# A helical minibinder against a bacterial PIN domain-containing protein

Target, a bacterial PIN domain-containing protein: MKVYLDNCMFNRPFDNQTNLRVRIETEAKLYIQEKIKLGDFFLIWSYILDFENFQNPFAERKQAIAKWRNLASVDIEETALLLANAQFFVSLGIKAKDALHVACAIEGKADYFLSTDDKLLKKLATQAQIIAINPVDFIKVLEHDY

Starting binder, 74 residues: SEELRRRNAKTLEDLRILVIRAEEKKDFKEALAAFKKAYKDFSEQEAKGAGLKNDVRYLKNNIRLLRFIIKVTN

A model of the two together, with the target as the first chain:
Amino acid sequence: MKVYLDNCMFNRPFDNQTNLRVRIETEAKLYIQEKIKLGDFFLIWSYILDFENFQNPFAERKQAIAKWRNLASVDIEETALLLANAQFFVSLGIKAKDALHVACAIEGKADYFLSTDDKLLKKLATQAQIIAINPVDFIKVLEHDY
Amino acid sequence: SEELRRRNAKTLEDLRILVIRAEEKKDFKEALAAFKKAYKDFSEQEAKGAGLKNDVRYLKNNIRLLRFIIKVTN
């Protein structure tokens, strides 16, 4: 199973762990991260993830996230096709960086695009090119497996 | 050298700040120009064995990304 995680999937919410939804999402993120470390899921990395991580002001978090690149099965670079797909998603009202994440996931042939951004997931719900899902809902899909 | 390592670290921090400011202003042209300048400098150092392969990749990827953002917002 190939998964693409947008940047929010690598970070634990800081100082907001009192929110029950945030705590449940954090546990789902940690479960998915462990499956990647064990080799049960194949991680897709990309140049847009590198861009966002280098903007991280917290050196320990930046280094921890950068180590995930070494576990990735594939690392997506820019192509003409990728940019064309990203422009299509921008035309649907998706922000430029999110459109690049989605285009990278499609180029890497992700089975799932994982994000906690509800607005982005809603915009992607009707797109046949990608299955975009919240990490909590993703765990429910896995548990449905007989 | 230690001075070169410190200069490089400051360059990268200044670029990070430029991107944050570019996002606030919704204008990335200054950031793109600064990344191109840094990419040339870091690539020349890497060619001399400075051990900057990851930084060169980061700068190249940021140039590509900033070009796309400028294209789709103009």

The site on the target was mostly helical. Tyr47, Phe51 and Phe54 formed an aromatic ridge, flanked by a nonpolar patch around Leu83, Ala96 and Leu100 and an acidic rim of Asp50, Asp75, Glu77 and Glu78. The binder lay across it with helices 1 and 3. All structures and binding outcomes described here were computed, not measured.

## The ridge and its acidic rim

The first edit, N61A, shortened a helix 3 asparagine that rested against target Tyr47. The prediction marked this variant as strongly affinity-enhancing. Ala61 touched target Tyr47, Asp50 and Phe51, and binder Leu12 and Phe35 reached target Phe54, although salt bridges to target Lys97 and Glu77 lapsed. A small, helix-favoring side chain probably let the surfaces sit closer. This variant became the template.

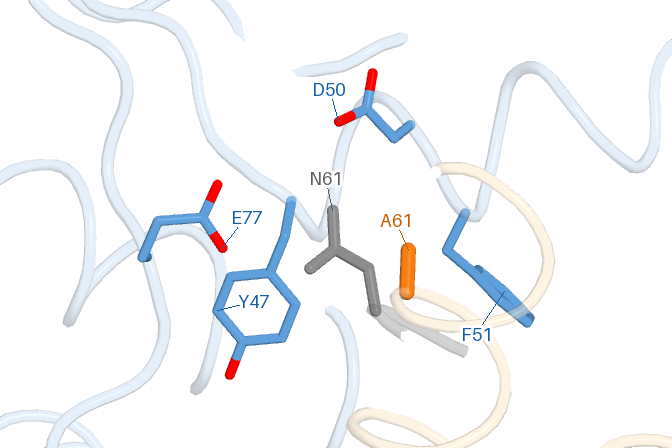
N61A, with the old side chain in gray, the new one in orange, and target Tyr47, Asp50, Phe51 and Glu77 in blue. Here and below, any dashes link polar atoms that lie close in one sampled model; only those that persist from model to model count as bonds in the text.

R57N removed a helix 3 arginine that paired with target Asp50 and Asp75, despite lying against target Arg69. Within the binder, this change sharply decreased predicted affinity. No reliable docking emerged, suggesting that asparagine lacked the reach and charge to hold the rim.

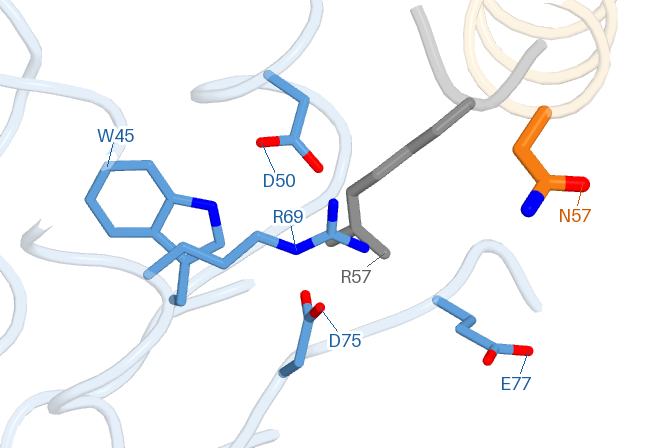
R57N near target Asp50, Arg69 and Asp75.

L12W+R16P changed helix 1, where Leu12 met target Phe54 and Arg16 met target Gln55. The pair was expected to lower affinity greatly. The binder could not be placed with confidence. Proline may have distorted the helix, or tryptophan crowded the ridge.

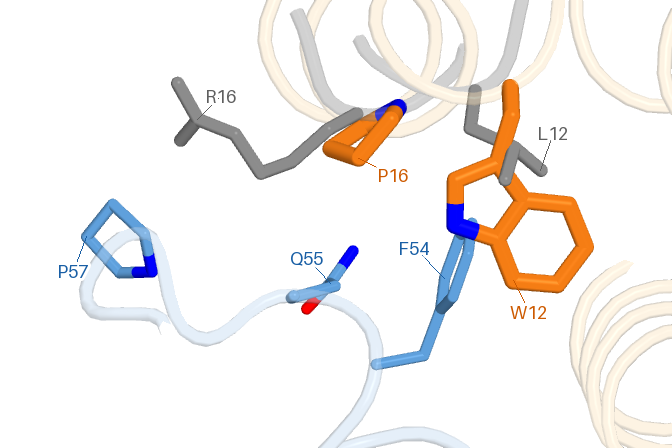
L12W+R16P beside target Phe54, Gln55 and Pro57.

R57N+R67M again replaced the partner of target Asp50 and Asp75, along with binder Arg67, which had no persistent target contact. The model estimated that binding was much diminished. The complex was again ill-defined, and R57N alone had been enough to do that.

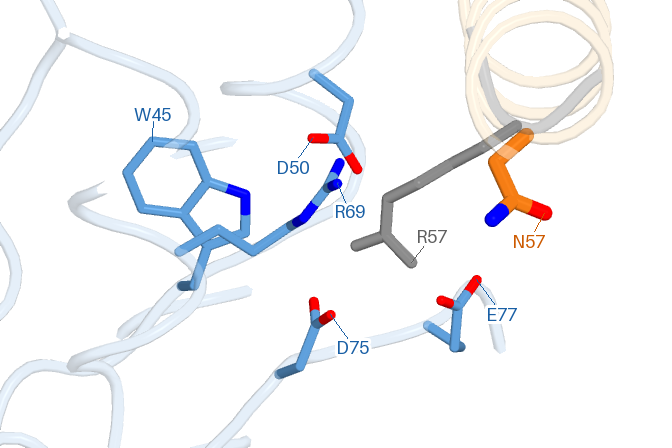
R57N, laid onto the earlier design's pose, near target Asp50, Arg69 and Asp75.

L15F+I20M altered helix 1 residues that only grazed target Phe54 and Gln55, respectively. Its predicted effect, relative to the template, was to reduce binding severely. No dependable pose resulted, and such faint original contacts do not explain the loss.

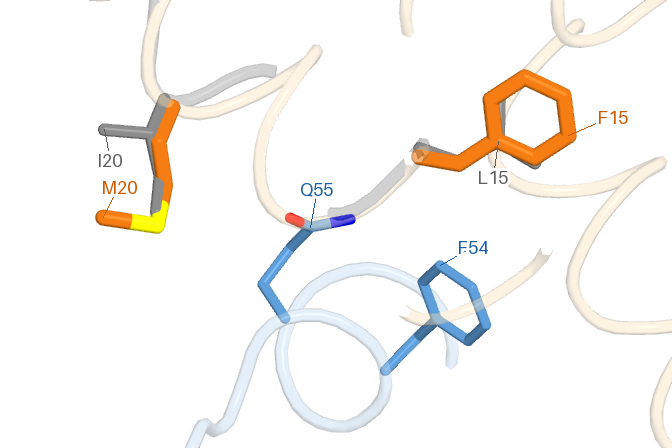
L15F+I20M facing target Phe54 and Gln55.

R64N replaced a helix 3 arginine that lay on target Tyr47 and Glu78 and formed a salt bridge with Glu77. With this edit, the complex was predicted to form far less readily. Asn64 kept the packing but not the bridge. That bridge may have mattered in this template, though binder Arg57 and Tyr58 also lost contacts.

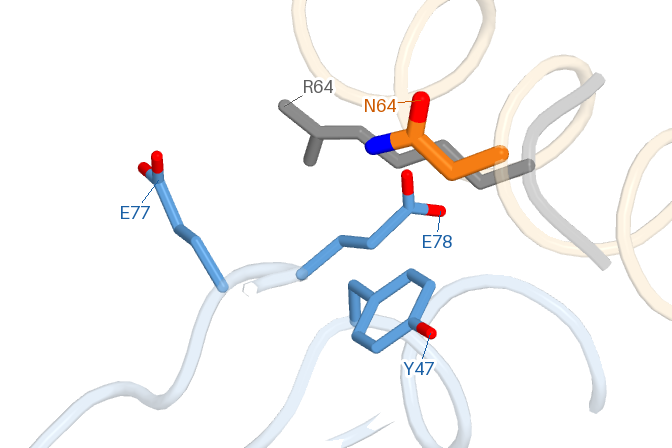
R64N beside target Tyr47, Glu77 and Glu78.

## Helix 3, between the nonpolar patch and the rim

A61T+F68N changed both the alanine against target Tyr47, Asp50 and Phe51 and the phenylalanine nestled among target Leu83, Ala86, Gln87, Val90, Ala96 and Leu100. The calculation classed it as strongly affinity-lowering. Thr61 met target Phe51 and Phe54, while Asn68 kept only Leu83 of the patch and hydrogen-bonded to target Tyr47 and Glu78. Lost nonpolar burial and extra bulk at position 61 could both have contributed.

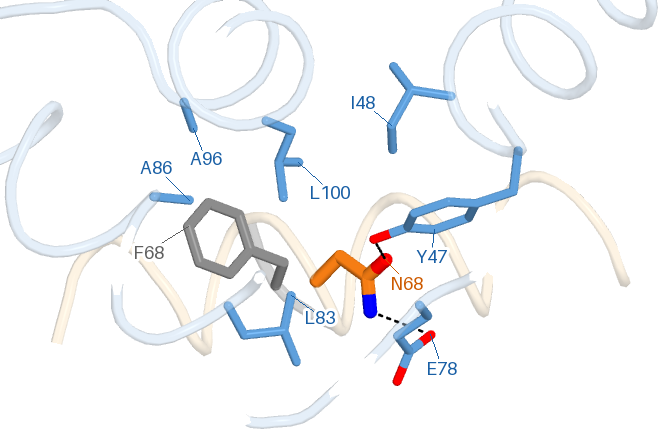
F68N among target Tyr47, Glu78, Leu83, Ala96 and Leu100.

Y58V+R64D replaced a tyrosine that touched target Asp50, Phe54 and Lys62 and hydrogen-bonded to Asn53, and reversed the charge paired with target Glu77. Together these changes increased predicted affinity. Val58 touched only target Phe54, and Asp64 still lay on Tyr47 and the like-charged Glu78. Binder Arg57 lost its bridge to target Asp75, but helix 1 gained contacts with target Phe51, Phe54 and Pro57. Closer seating of that helix perhaps outweighed the poorer charge pairing. Both edits joined N61A in the template.

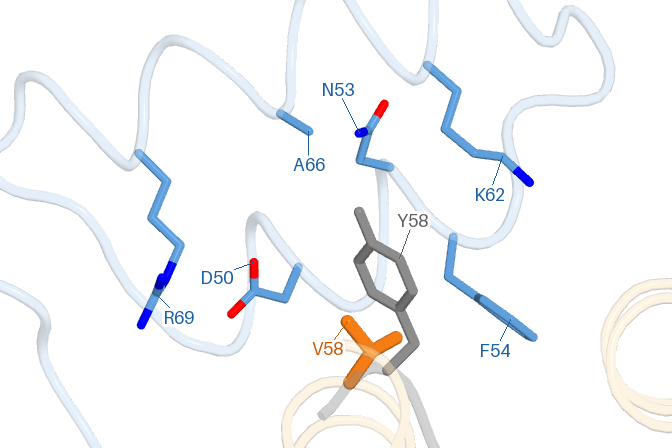
Y58V near target Asp50, Asn53, Phe54 and Lys62.

F68Q exchanged the ring on the target's nonpolar patch for an amide. It was expected to lower affinity. The binder docked differently, with Gln68 hydrogen-bonding to target Tyr47 and Glu78 and leaning on Ile48 and Phe51. Like asparagine, glutamine seemed to seek polar partners at the patch's expense.

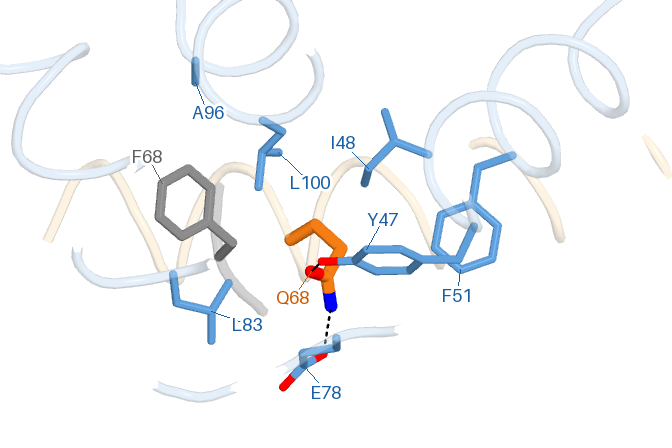
F68Q with target Tyr47, Phe51, Glu78, Leu83 and Leu100.

## Both flanks of the aromatic ridge

V19H+N62I changed two binder residues that touched target Phe51, Val19 also meeting Gln55. The model estimated a large drop in binding. His19 added a hydrogen bond to target Gln55 and Ile62 reached Phe54, but binder Leu15 left Phe54, and Leu65 left target Ile48 and Leu100. The new side chains may have propped the interface open.

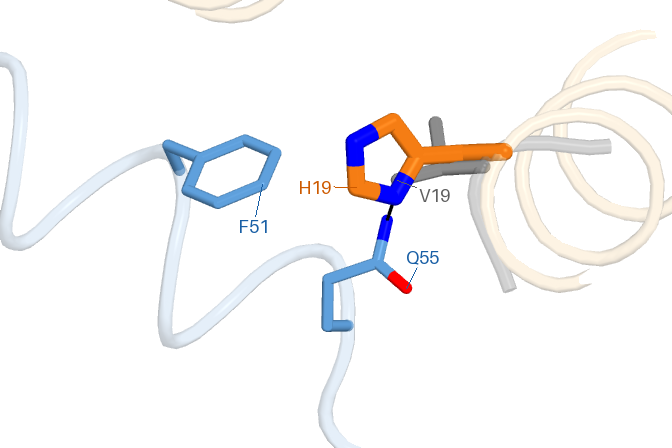
V19H against target Phe51 and Gln55.

L15Y+D64F put rings in place of the leucine on target Phe54 and the aspartate on target Tyr47 and Glu78. What this did to modelled binding was reduce it greatly. Phe64 kept the same neighbors, Tyr15 merely brushed Phe54, and binder Leu65 again lost target Ile48 and Leu100, possibly because the added bulk prevented a close fit.

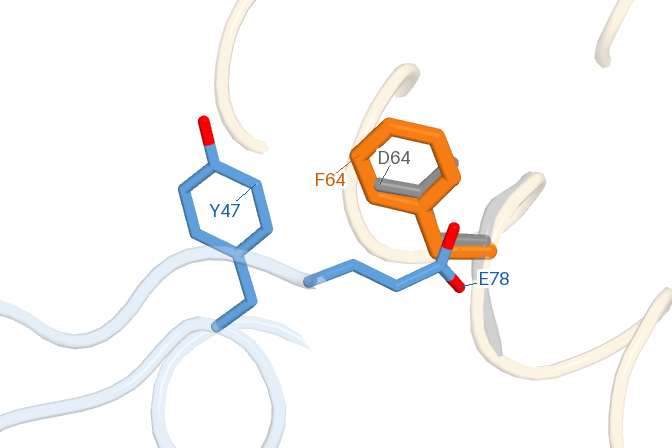
D64F beside target Tyr47 and Glu78.

A61S+L66R replaced the alanine against target Tyr47 and a leucine that skimmed target Phe51. Given these edits, the complex was predicted to form much less readily. No convincing arrangement was found. Either polar group could have been costly to bury on the ridge.

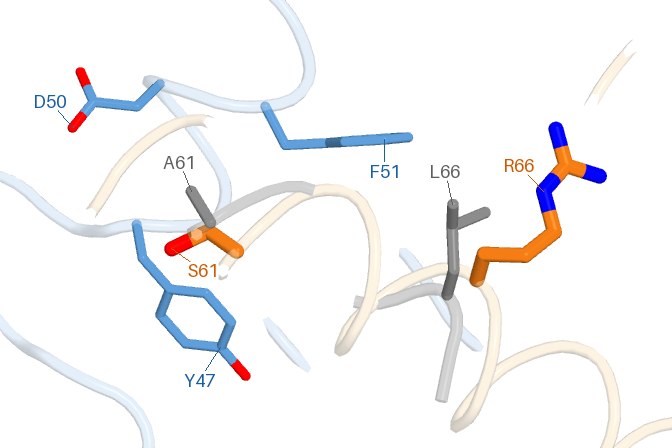
A61S+L66R near target Tyr47, Asp50 and Phe51.

V19E+R57G changed the valine on target Phe51 and Gln55 and the arginine paired with target Asp50. This variant was computed to be strongly affinity-lowering. Its placement was uncertain, as with earlier replacements of Arg57, although a carboxylate beside the ridge may also have hurt.

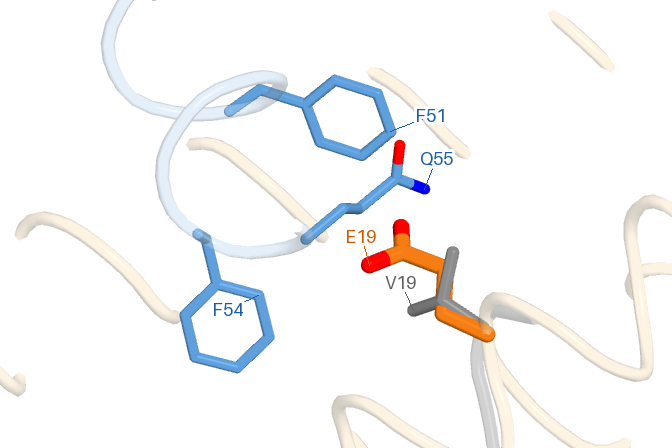
V19E facing target Phe51, Phe54 and Gln55.

V58L+D64R enlarged the valine on target Phe54 and returned arginine in place of the aspartate on target Tyr47 and Glu78. Within the binder, the pair markedly decreased predicted affinity. Arg64 regained its bridge to target Glu77 and Leu58 added Asp50, while binder Arg16 lost target Phe54. Leucine may have been too large, but the contacts do not settle it.

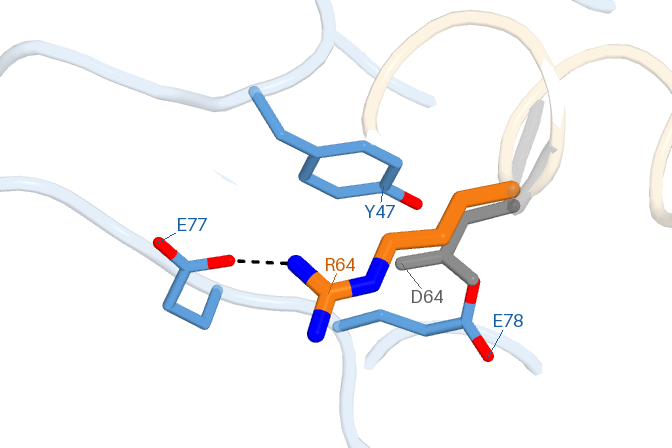
D64R with target Tyr47, Glu77 and Glu78.

L15W enlarged the helix 1 leucine lying on target Phe54. It was expected to lower affinity substantially. Trp15 made no lasting target contact. Every variant with a ring here had fared badly, which suggests that a ring fits this position poorly.

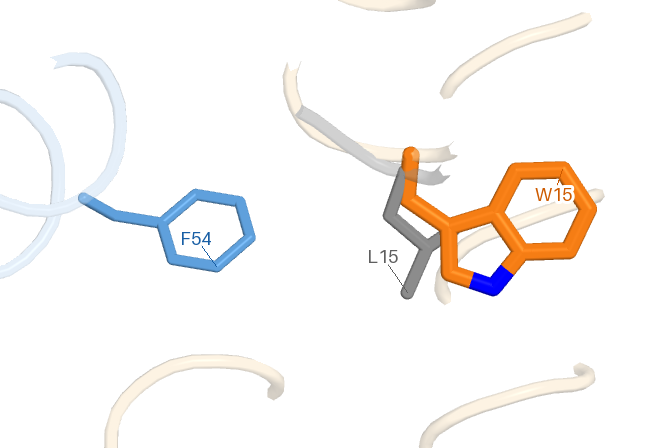
L15W near target Phe54.

L12E+R57Y replaced another leucine on target Phe54, together with the arginine bridging to target Asp50. The model estimated that this diminished binding severely. It gave no trustworthy pose. Tyrosine cannot supply the ion pair, and glutamate was probably a poor neighbor for Phe54.

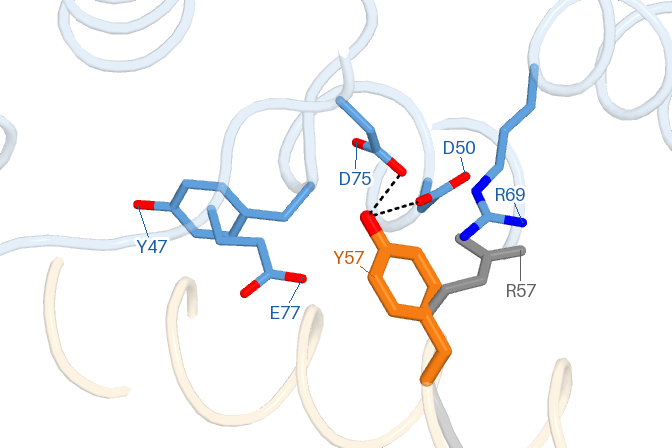
R57Y among target Tyr47, Asp50, Arg69 and Asp75.

D64R+L65V changed the aspartate on target Tyr47 and Glu78 and the adjacent leucine on target Ile48, Phe51 and Leu100. Relative to the template, its predicted effect was to improve binding greatly. Arg64 bridged to both target Glu77 and Glu78, while Val65 kept the leucine's partners and added Tyr47. Binder Val58 gained target Asp50, and Val72 gained target Val90. The shorter valine may have let helix 3 settle where arginine could reach both glutamates, though neither edit was tested alone. Both were kept.

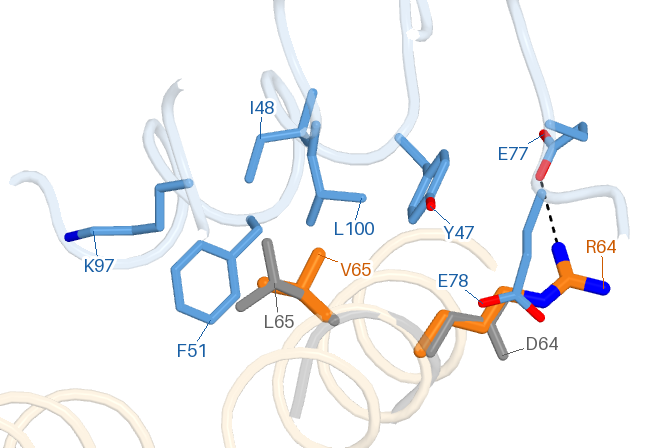
D64R+L65V with target Tyr47, Ile48, Phe51, Glu77, Glu78 and Leu100.

## The interface as a whole

The best design was N61A+Y58V+L65V, with position 64 back at its original arginine. It was predicted to bind far better than the start, through a confidently modelled interface.

Final binder: SEELRRRNAKTLEDLRILVIRAEEKKDFKEALAAFKKAYKDFSEQEAKGAGLKNDVRVLKANIRVLRFIIKVTN

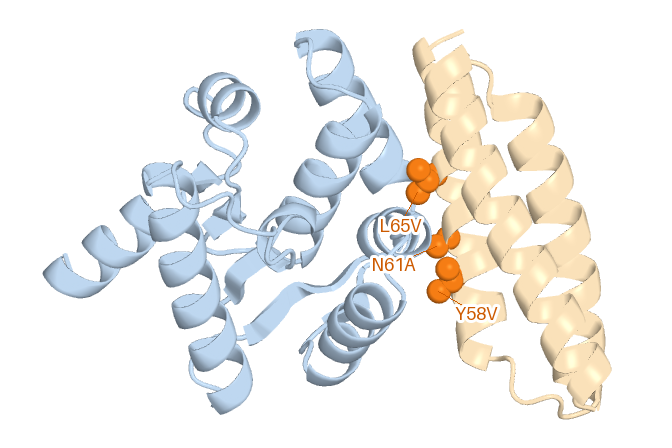
The final complex, with the target in pale blue, the binder in pale orange and side chains that differ from the start as orange spheres.

The predictions favor a helix 3 with compact nonpolar side chains against the target's aromatic ridge: Val58, Ala61 and Val65. To either side, they favor Arg57 paired with target Asp50 and Phe68 covering the nonpolar patch, with Val72 nearby. Arg64 suits target Glu77 and Glu78, but its value appears to depend on its neighbors. On helix 1, they favor the aliphatic Leu12, Leu15 and Val19, together with Arg16, over target Phe51, Phe54 and Gln55.

They disfavor replacing Arg57, putting an amide at 68 or placing a ring at 15. Paired edits also caution against proline in helix 1 and extra bulk or polarity along the ridge. Throughout, a close fit seemed to count for more than an added hydrogen bond or salt bridge.